User: The target is a DUF4145 domain-containing protein from Xanthomonadaceae, with this sequence: MNNSSGDFDATARATNSTIVYEYPKGKSLEAPANISVAVKRAFLQGVDNARRGHHDAAASMFRKAIDVATRELDSKLAEKNLAPRIDLLAAAGRLTQDLKEWAHLIRLDGNHGAHDDEELTTAEIEQLHAFTELFLTYTFTLPAQVKARKDAALQE

The starting design is a 68-residue minibinder: LDAYFALLELLGVDEDDASSDVARWAIAQLIALDRRIRFQKRKFRGILRRRRRRRRGSGRRRRRRRRR

Predicted complex (target, then binder):
Amino acid sequence: MNNSSGDFDATARATNSTIVYEYPKGKSLEAPANISVAVKRAFLQGVDNARRGHHDAAASMFRKAIDVATRELDSKLAEKNLAPRIDLLAAAGRLTQDLKEWAHLIRLDGNHGAHDDEELTTAEIEQLHAFTELFLTYTFTLPAQVKARKDAALQE
Amino acid sequence: LDAYFALLELLGVDEDDASSDVARWAIAQLIALDRRIRFQKRKFRGILRRRRRRRRGSGRRRRRRRRR
């Protein structure tokens, strides 16, 4: 019985802190494809908080998702604050005007709960969720799928 | 139309690809999402109107002349 006699509580503690994050992985279908693990985690935390009615936390996580995502779009801009980073990405042709506006909306509303007494409404959170999903889809998911299709065409 | 060209360029589809299977696939994806885009833009206008009402209702003092 040597395997079961050692650090049973220590094994359960370490397993609990690690395995808990692995079990929710079955919800990966709720996030856009072809985004990094860090972006996906922030986005899904936003969705979960929104479903639980934690609107300020959801907005903060959607802002976090955009923050990580825009650093990944151009690592040379990663040290800049989020606001100028969004503007520079758009000036470089990496964001359309709509995507720039959505990113700024997510940035501003993601700060809202830290500074205001008024909580974001359910409608505002649903909007942030949708804009974040669309932003990630246009900036990561679809470009990655276009590249994969162009690469497959070249292998013919 | 102009929005589609910008989105296609963002996706990595340039004008040389315009008749390819890749471009047709990308256009189909943009069409499938366009319904969501229009819906979200309409809701966004409603959100802006409500934010203006909240700002107006929070009270605003006018200063005639204060700086000297």

How does it sit on the target?

Reply: The structures and binding effects here are all computational predictions, with no experimental measurements behind them. The binder's long second helix runs from the target's R149 and K150, across a largely nonpolar stretch including L142, Y138 and W102, to the acidic E118 and E124. Its first helix and the following loop add contacts around Y138 to K150. Target residues at this site are numbered above 90, so lower numbers mean the binder unless I say otherwise.

User: What does the substitution R54->H do?

Reply: R54, on the second helix, forms salt bridges with the target's E118 and E124. Histidine there is predicted to impair binding, and no reliable pose emerges. A shorter, mostly neutral side chain probably suits this acidic patch less well.

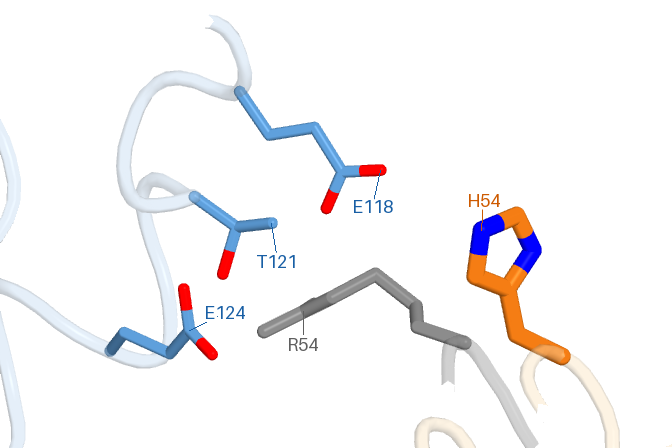
R54->H near target E118 and E124, with the old side chain gray, the new one orange and target residues blue. The close-ups each come from a single predicted structure, whose polar contacts are dashed; only those that persist from model to model count as bonds in the text.

User: What about L11->E, W25->S and K41->G together?

Reply: L11 rests on L142 and P143, W25 lies against Q145 and R149, and K41 pairs with D98. The combination is predicted to impair binding severely, leaving the pose uncertain. Charge beside a nonpolar patch, a lost ring and a helix-weakening glycine could each contribute.

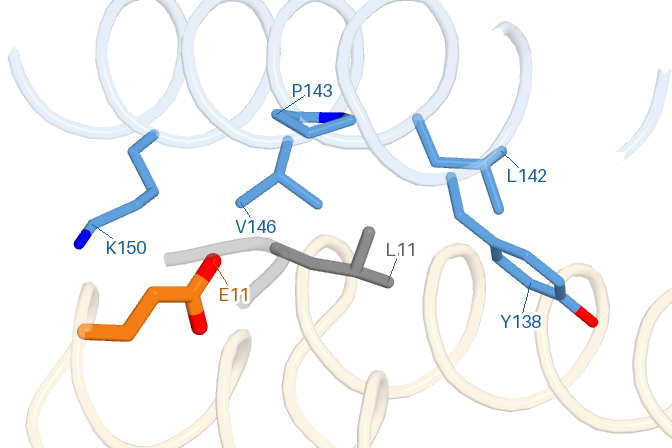
L11->E beside target L142 and P143.

User: And V22->F with R54->L?

Reply: V22 sits against R149 and K150, while R54 bridges the two glutamates. This pair is predicted to impair binding, with no dependable placement. Leucine cannot pair with acids and phenylalanine may crowd its site, but their effects are not separable.

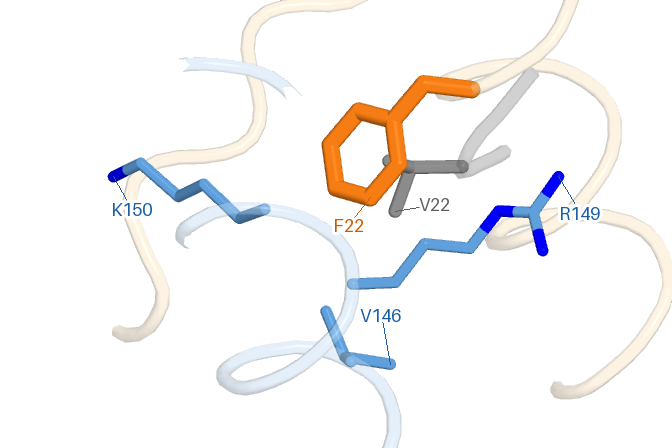
V22->F by target R149 and K150.

User: How do W25->F, F44->H and R54->K fare?

Reply: W25 touches Q145 and R149, R54 pairs with E118 and E124, and F44 contacts L105 and F131, with a backbone hydrogen bond to Q127. Predicted binding is essentially unchanged. F25 and H44 keep their predecessors' partners, suggesting that other rings can serve. K54 makes no lasting contact, so its charge may matter more than particular salt bridges. The starting design remains the current lead.

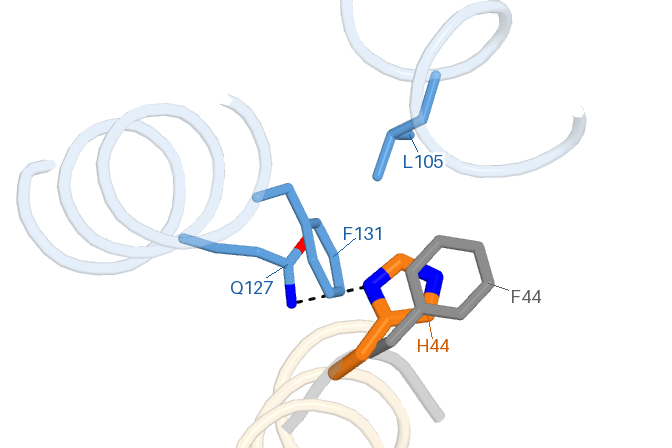
F44->H among target L105, Q127 and F131.

User: What happens with D34->L and Q40->E?

Reply: Both lie on the second helix. D34 has no stable partner, while Q40 hydrogen-bonds to Q127 and touches A130 and F131. The pair is predicted to improve binding and becomes the current lead. In a shifted pose, L34 meets T96 and Y138, and E40 lies against W102 while still bonding to Q127. Replacing a charge with leucine beside Y138 plausibly extends the nonpolar face, though either substitution could drive the gain.

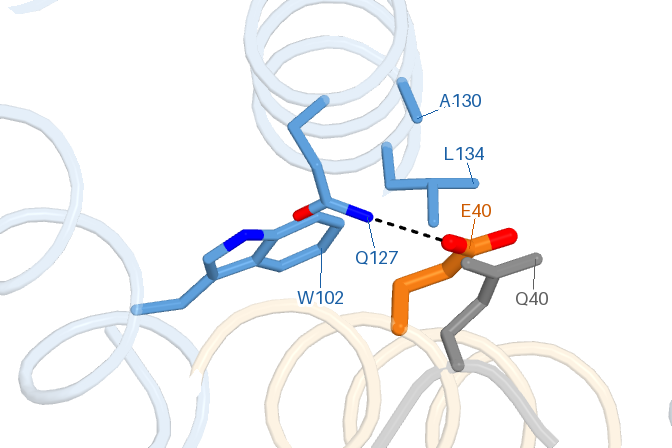
Q40->E near target W102 and Q127.

User: From there, what about A32->H, L33->K and F44->Q?

Reply: A32 makes no regular contact, and L33 nestles against L134, T137 and Y138. F44 now touches W102, L105, I106, D109 and Q127. This step is predicted to impair binding sharply, and the pose becomes unreliable. Putting polar side chains at two hydrophobic contact points is a likely cause.

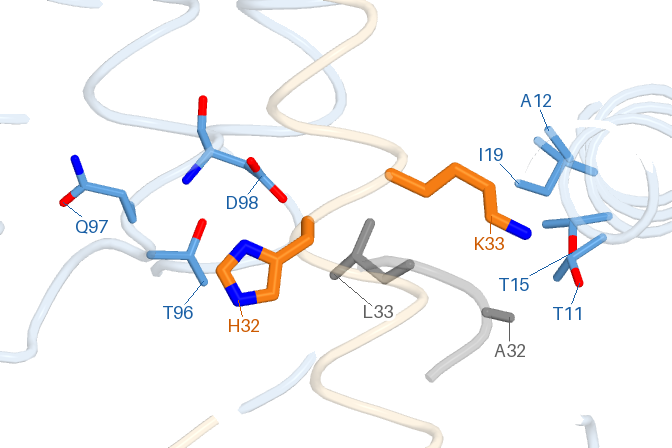
L33->K and A32->H, with target residues including T96, Q97 and D98.

User: What do L11->F, V13->Y and A26->S do?

Reply: L11 contacts L142 and V146, the loop residue V13 grazes V146 and K150, and A26 sits on V146. Together they are predicted to impair binding greatly, with no trustworthy pose. All three alter the surroundings of V146, where the combined bulk and polarity may fit poorly.

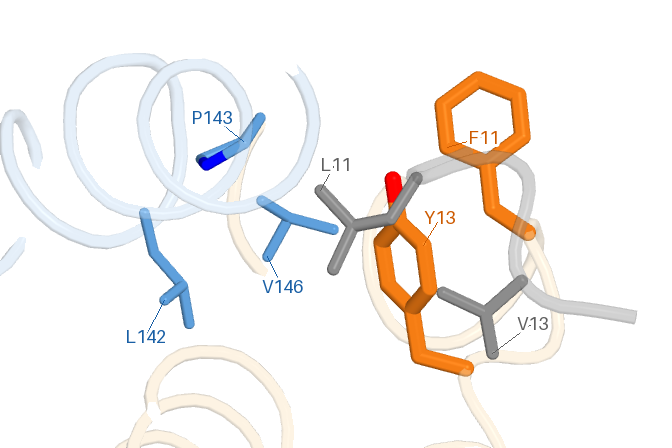
L11->F and V13->Y near target L142, P143 and V146.

User: And F44->K alone?

Reply: F44 fills the site lined by W102, L105 and I106. Lysine is predicted to impair binding heavily, and the binder has no clear placement. Here the loss belongs to one position, probably because a flexible, charged chain replaces a flat ring against hydrophobic residues.

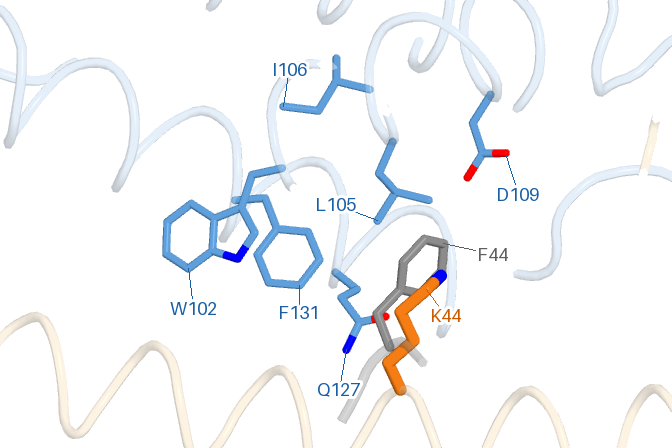
F44->K among target W102, L105 and I106.

User: What about A3->W with W25->D?

Reply: A3, on the first helix, has no consistent contact, whereas W25 spans L142, Q145, V146 and R149. The pair is predicted to leave binding about the same, so it is not kept. The pose moves, and D25 only brushes R149, but W3 hydrogen-bonds to Y138 and lies against Y138, L142 and P143. One ring's new contacts may offset the other's loss.

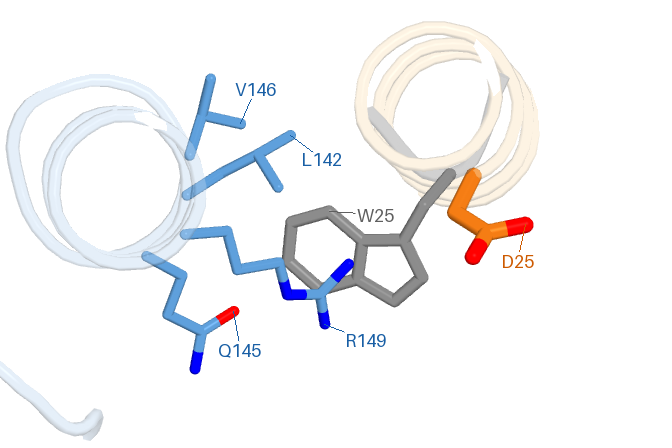
W25->D by target L142, Q145, V146 and R149.

User: How about L11->F with L48->M?

Reply: L11 touches L142 and V146, and L48 touches L105 and D109. No real change in binding is predicted, and the current lead stands. F11 reaches Y138, L142 and P143, while M48 merely skims E124. Phenylalanine can evidently fit at 11, which suggests that the earlier loss involved V13->Y or A26->S.

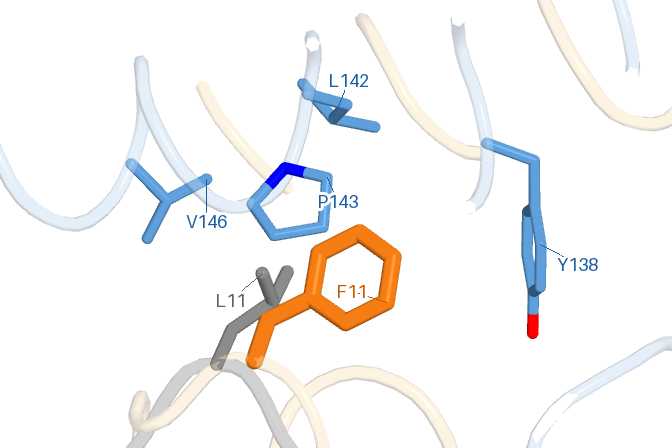
L11->F against target Y138, L142 and P143.

User: What comes of G12->E, I37->Y and R45->F?

Reply: G12's backbone bonds to K150, I37 sits among D98, L99, W102 and L134, and R45 pairs with E101 and touches L105. The set is predicted to impair binding badly, leaving no credible pose. Tyrosine may be too large for that enclosed spot, though losing the loop's glycine or the salt bridge could also matter.

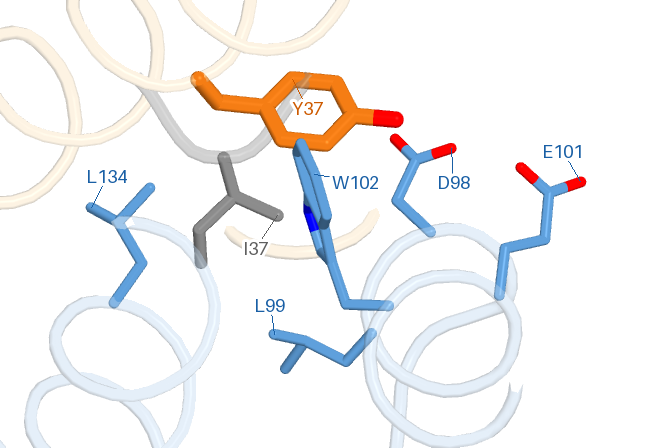
I37->Y among target L99, W102 and L134.

User: And L7->I, K41->Y and L48->I?

Reply: L7 has no steady partner in the current lead. K41 lies on W102 and forms salt bridges with D98 and E101, and L48 meets L105 and D109. Binding is predicted to stay roughly level, so none is carried forward. I7 remains unengaged and I48 keeps L105. Y41 covers D98, E101, W102 and L105 and hydrogen-bonds to E101, perhaps making up for the lost charge.

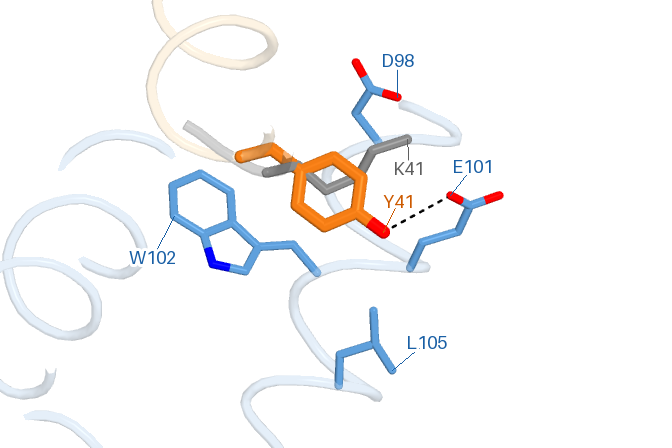
K41->Y beside target D98, E101 and W102.

User: What do R42->Q and R55->E do?

Reply: R42 has no persistent contact, and R55 leans on H112. These substitutions are predicted to impair binding substantially. Neither new residue engages the target, and in the altered pose F44 loses I106 and D109, while R45 loses its bridge to E101. Removing positive charge and placing a glutamate near E118 may weaken the attraction to this acidic region.

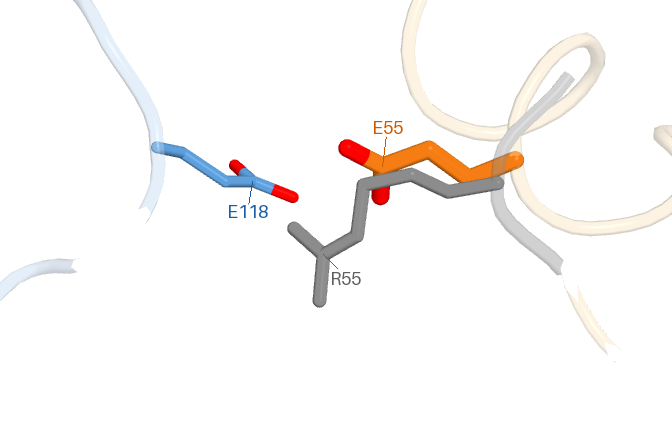
R55->E near target E118.

User: What about V13->L by itself?

Reply: V13 only just reaches V146 and K150 from the loop. Leucine is predicted to improve binding, making this the current lead. L13 settles against V146, probably thanks to its longer reach. Nearby, K150 gives up its bond to G12's backbone but gains a salt bridge with D17 and contact with V22.

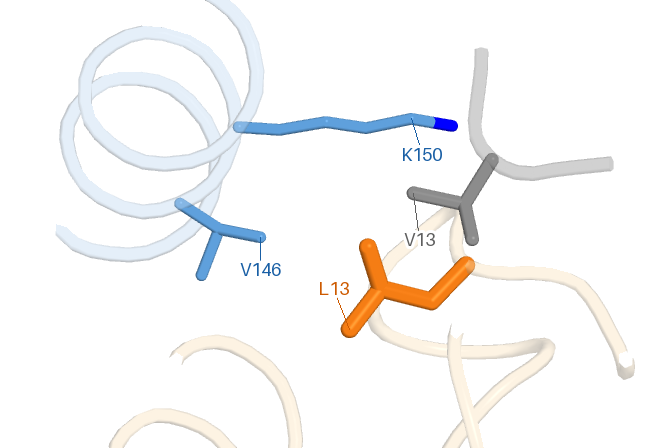
V13->L beside target V146 and K150.

User: How do L7->F, L10->R and L11->N fare?

Reply: On the first helix, L7 is unengaged, L10 lightly touches G93 and Y138, and L11 rests on L142. The trio is predicted to improve binding and is carried forward. With the pose adjusted, F7 covers Y138, L142 and P143, and R10 hydrogen-bonds to Y138 and the backbone of G93. N11 touches P143 and makes a backbone hydrogen bond to K150. A ring flanked by hydrogen bonds seems to suit this patch, though no single substitution can take the credit.

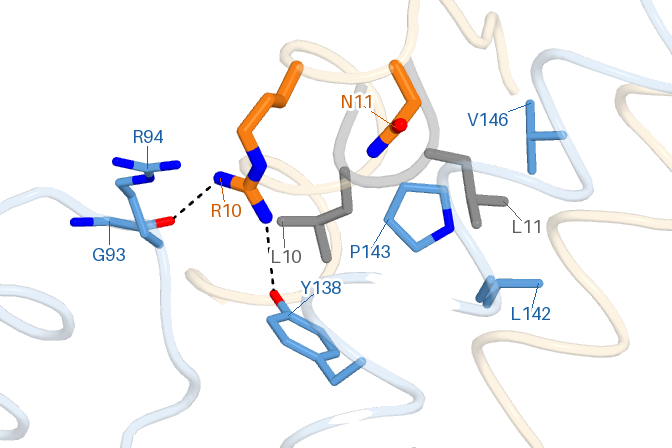
L11->N and L10->R near target G93, Y138 and P143.

User: What happens with F7->D and V22->L?

Reply: F7 lies on Y138, L142 and P143, and V22 on R149 and K150. The pair is predicted to impair binding. L22 keeps the same partners, but D7 makes no stable contact, and as the pose shifts R10 loses G93 and N11 loses P143. Swapping the ring for an acid is the likelier cause.

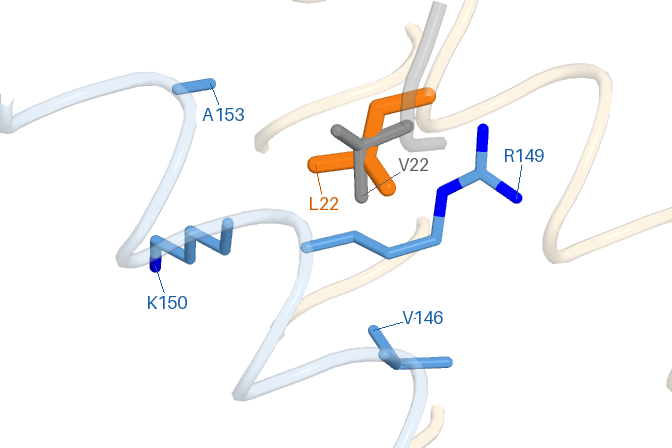
V22->L by target R149 and K150.

User: And N11->Q with E40->Q?

Reply: N11 contacts P143 and K150, while E40 touches W102 and bonds to Q127. The step is predicted to impair binding by a wide margin. Both glutamines keep those partners, Q11 adding V146 and Q40 adding A130, although G12 loses its bond to K150. The contacts do not explain so large a drop.

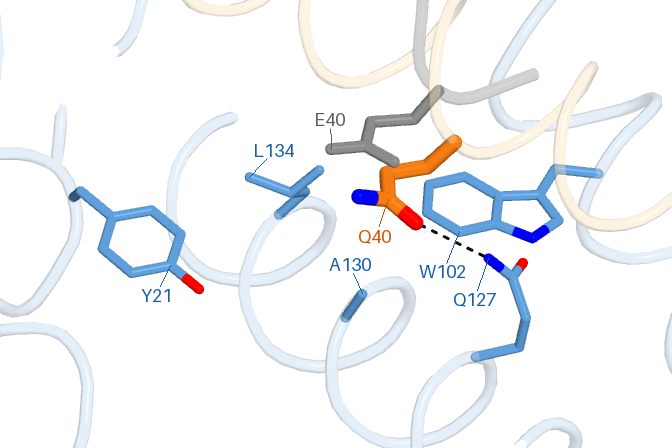
E40->Q near target W102, Q127 and A130.

User: What about E15->A, V22->D and F44->M?

Reply: E15, in the loop, has no regular partner. V22 meets R149 and K150, and F44 contacts L105, I106, E124 and Q127. Together they are predicted to impair binding. A15 stays unengaged, D22 pairs with R149 but loses K150, and M44 gains F131 while losing I106 and E124. Methionine may fill the site less well than a ring, though the acid at 22 could share the blame.

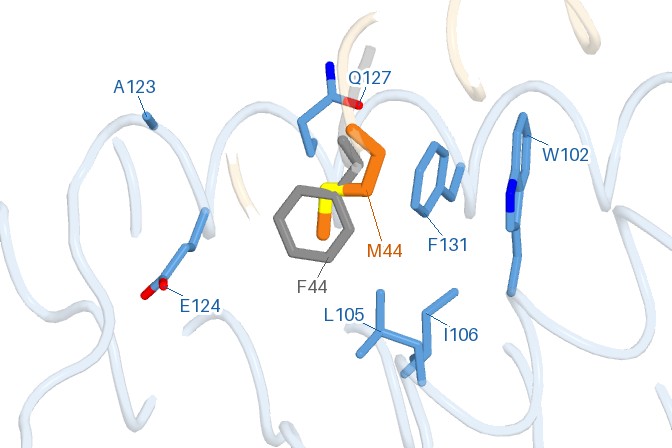
F44->M among target L105, I106, Q127 and F131.

User: Which design comes out best overall?

Reply: The one carrying L7->F, L10->R, L11->N, V13->L, D34->L and Q40->E. It is predicted to bind far better than the start, and its interface is modelled with confidence. Its sequence is: LDAYFAFLERNGLDEDDASSDVARWAIAQLIALLRRIRFEKRKFRGILRRRRRRRRGSGRRRRRRRRR

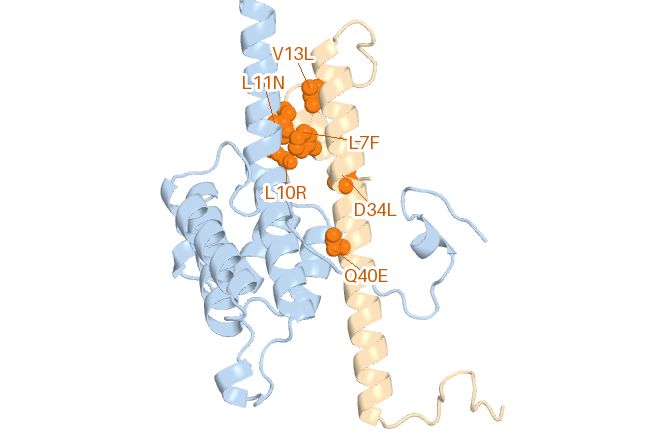
The final complex, with the target pale blue, the binder pale orange and the side chains that differ from the start as orange spheres.

User: So what does this target want from a binder?

Reply: The predictions favor a hydrophobic face along the second helix: L33 and L34 against Y138, I37 by W102 and L134, and a ring at 44 on L105. They also favor leucine at 13 against V146, and a ring at 7 over Y138, L142 and P143, accompanied by the hydrogen-bonding R10 and N11. Around that face, they favor E40 by Q127, K41 by D98 and E101, and positive residues at 51, 54 and 55 toward the acidic end. Positions 25, 41 and 48 tolerate some variation, at least alongside other changes.

The clearest things to avoid are lysine at 44 and histidine at 54. Evidence from combined substitutions also argues against charge at 7 or 33, tyrosine at 13 or 37, an acid at 55, and glutamine at both 11 and 40.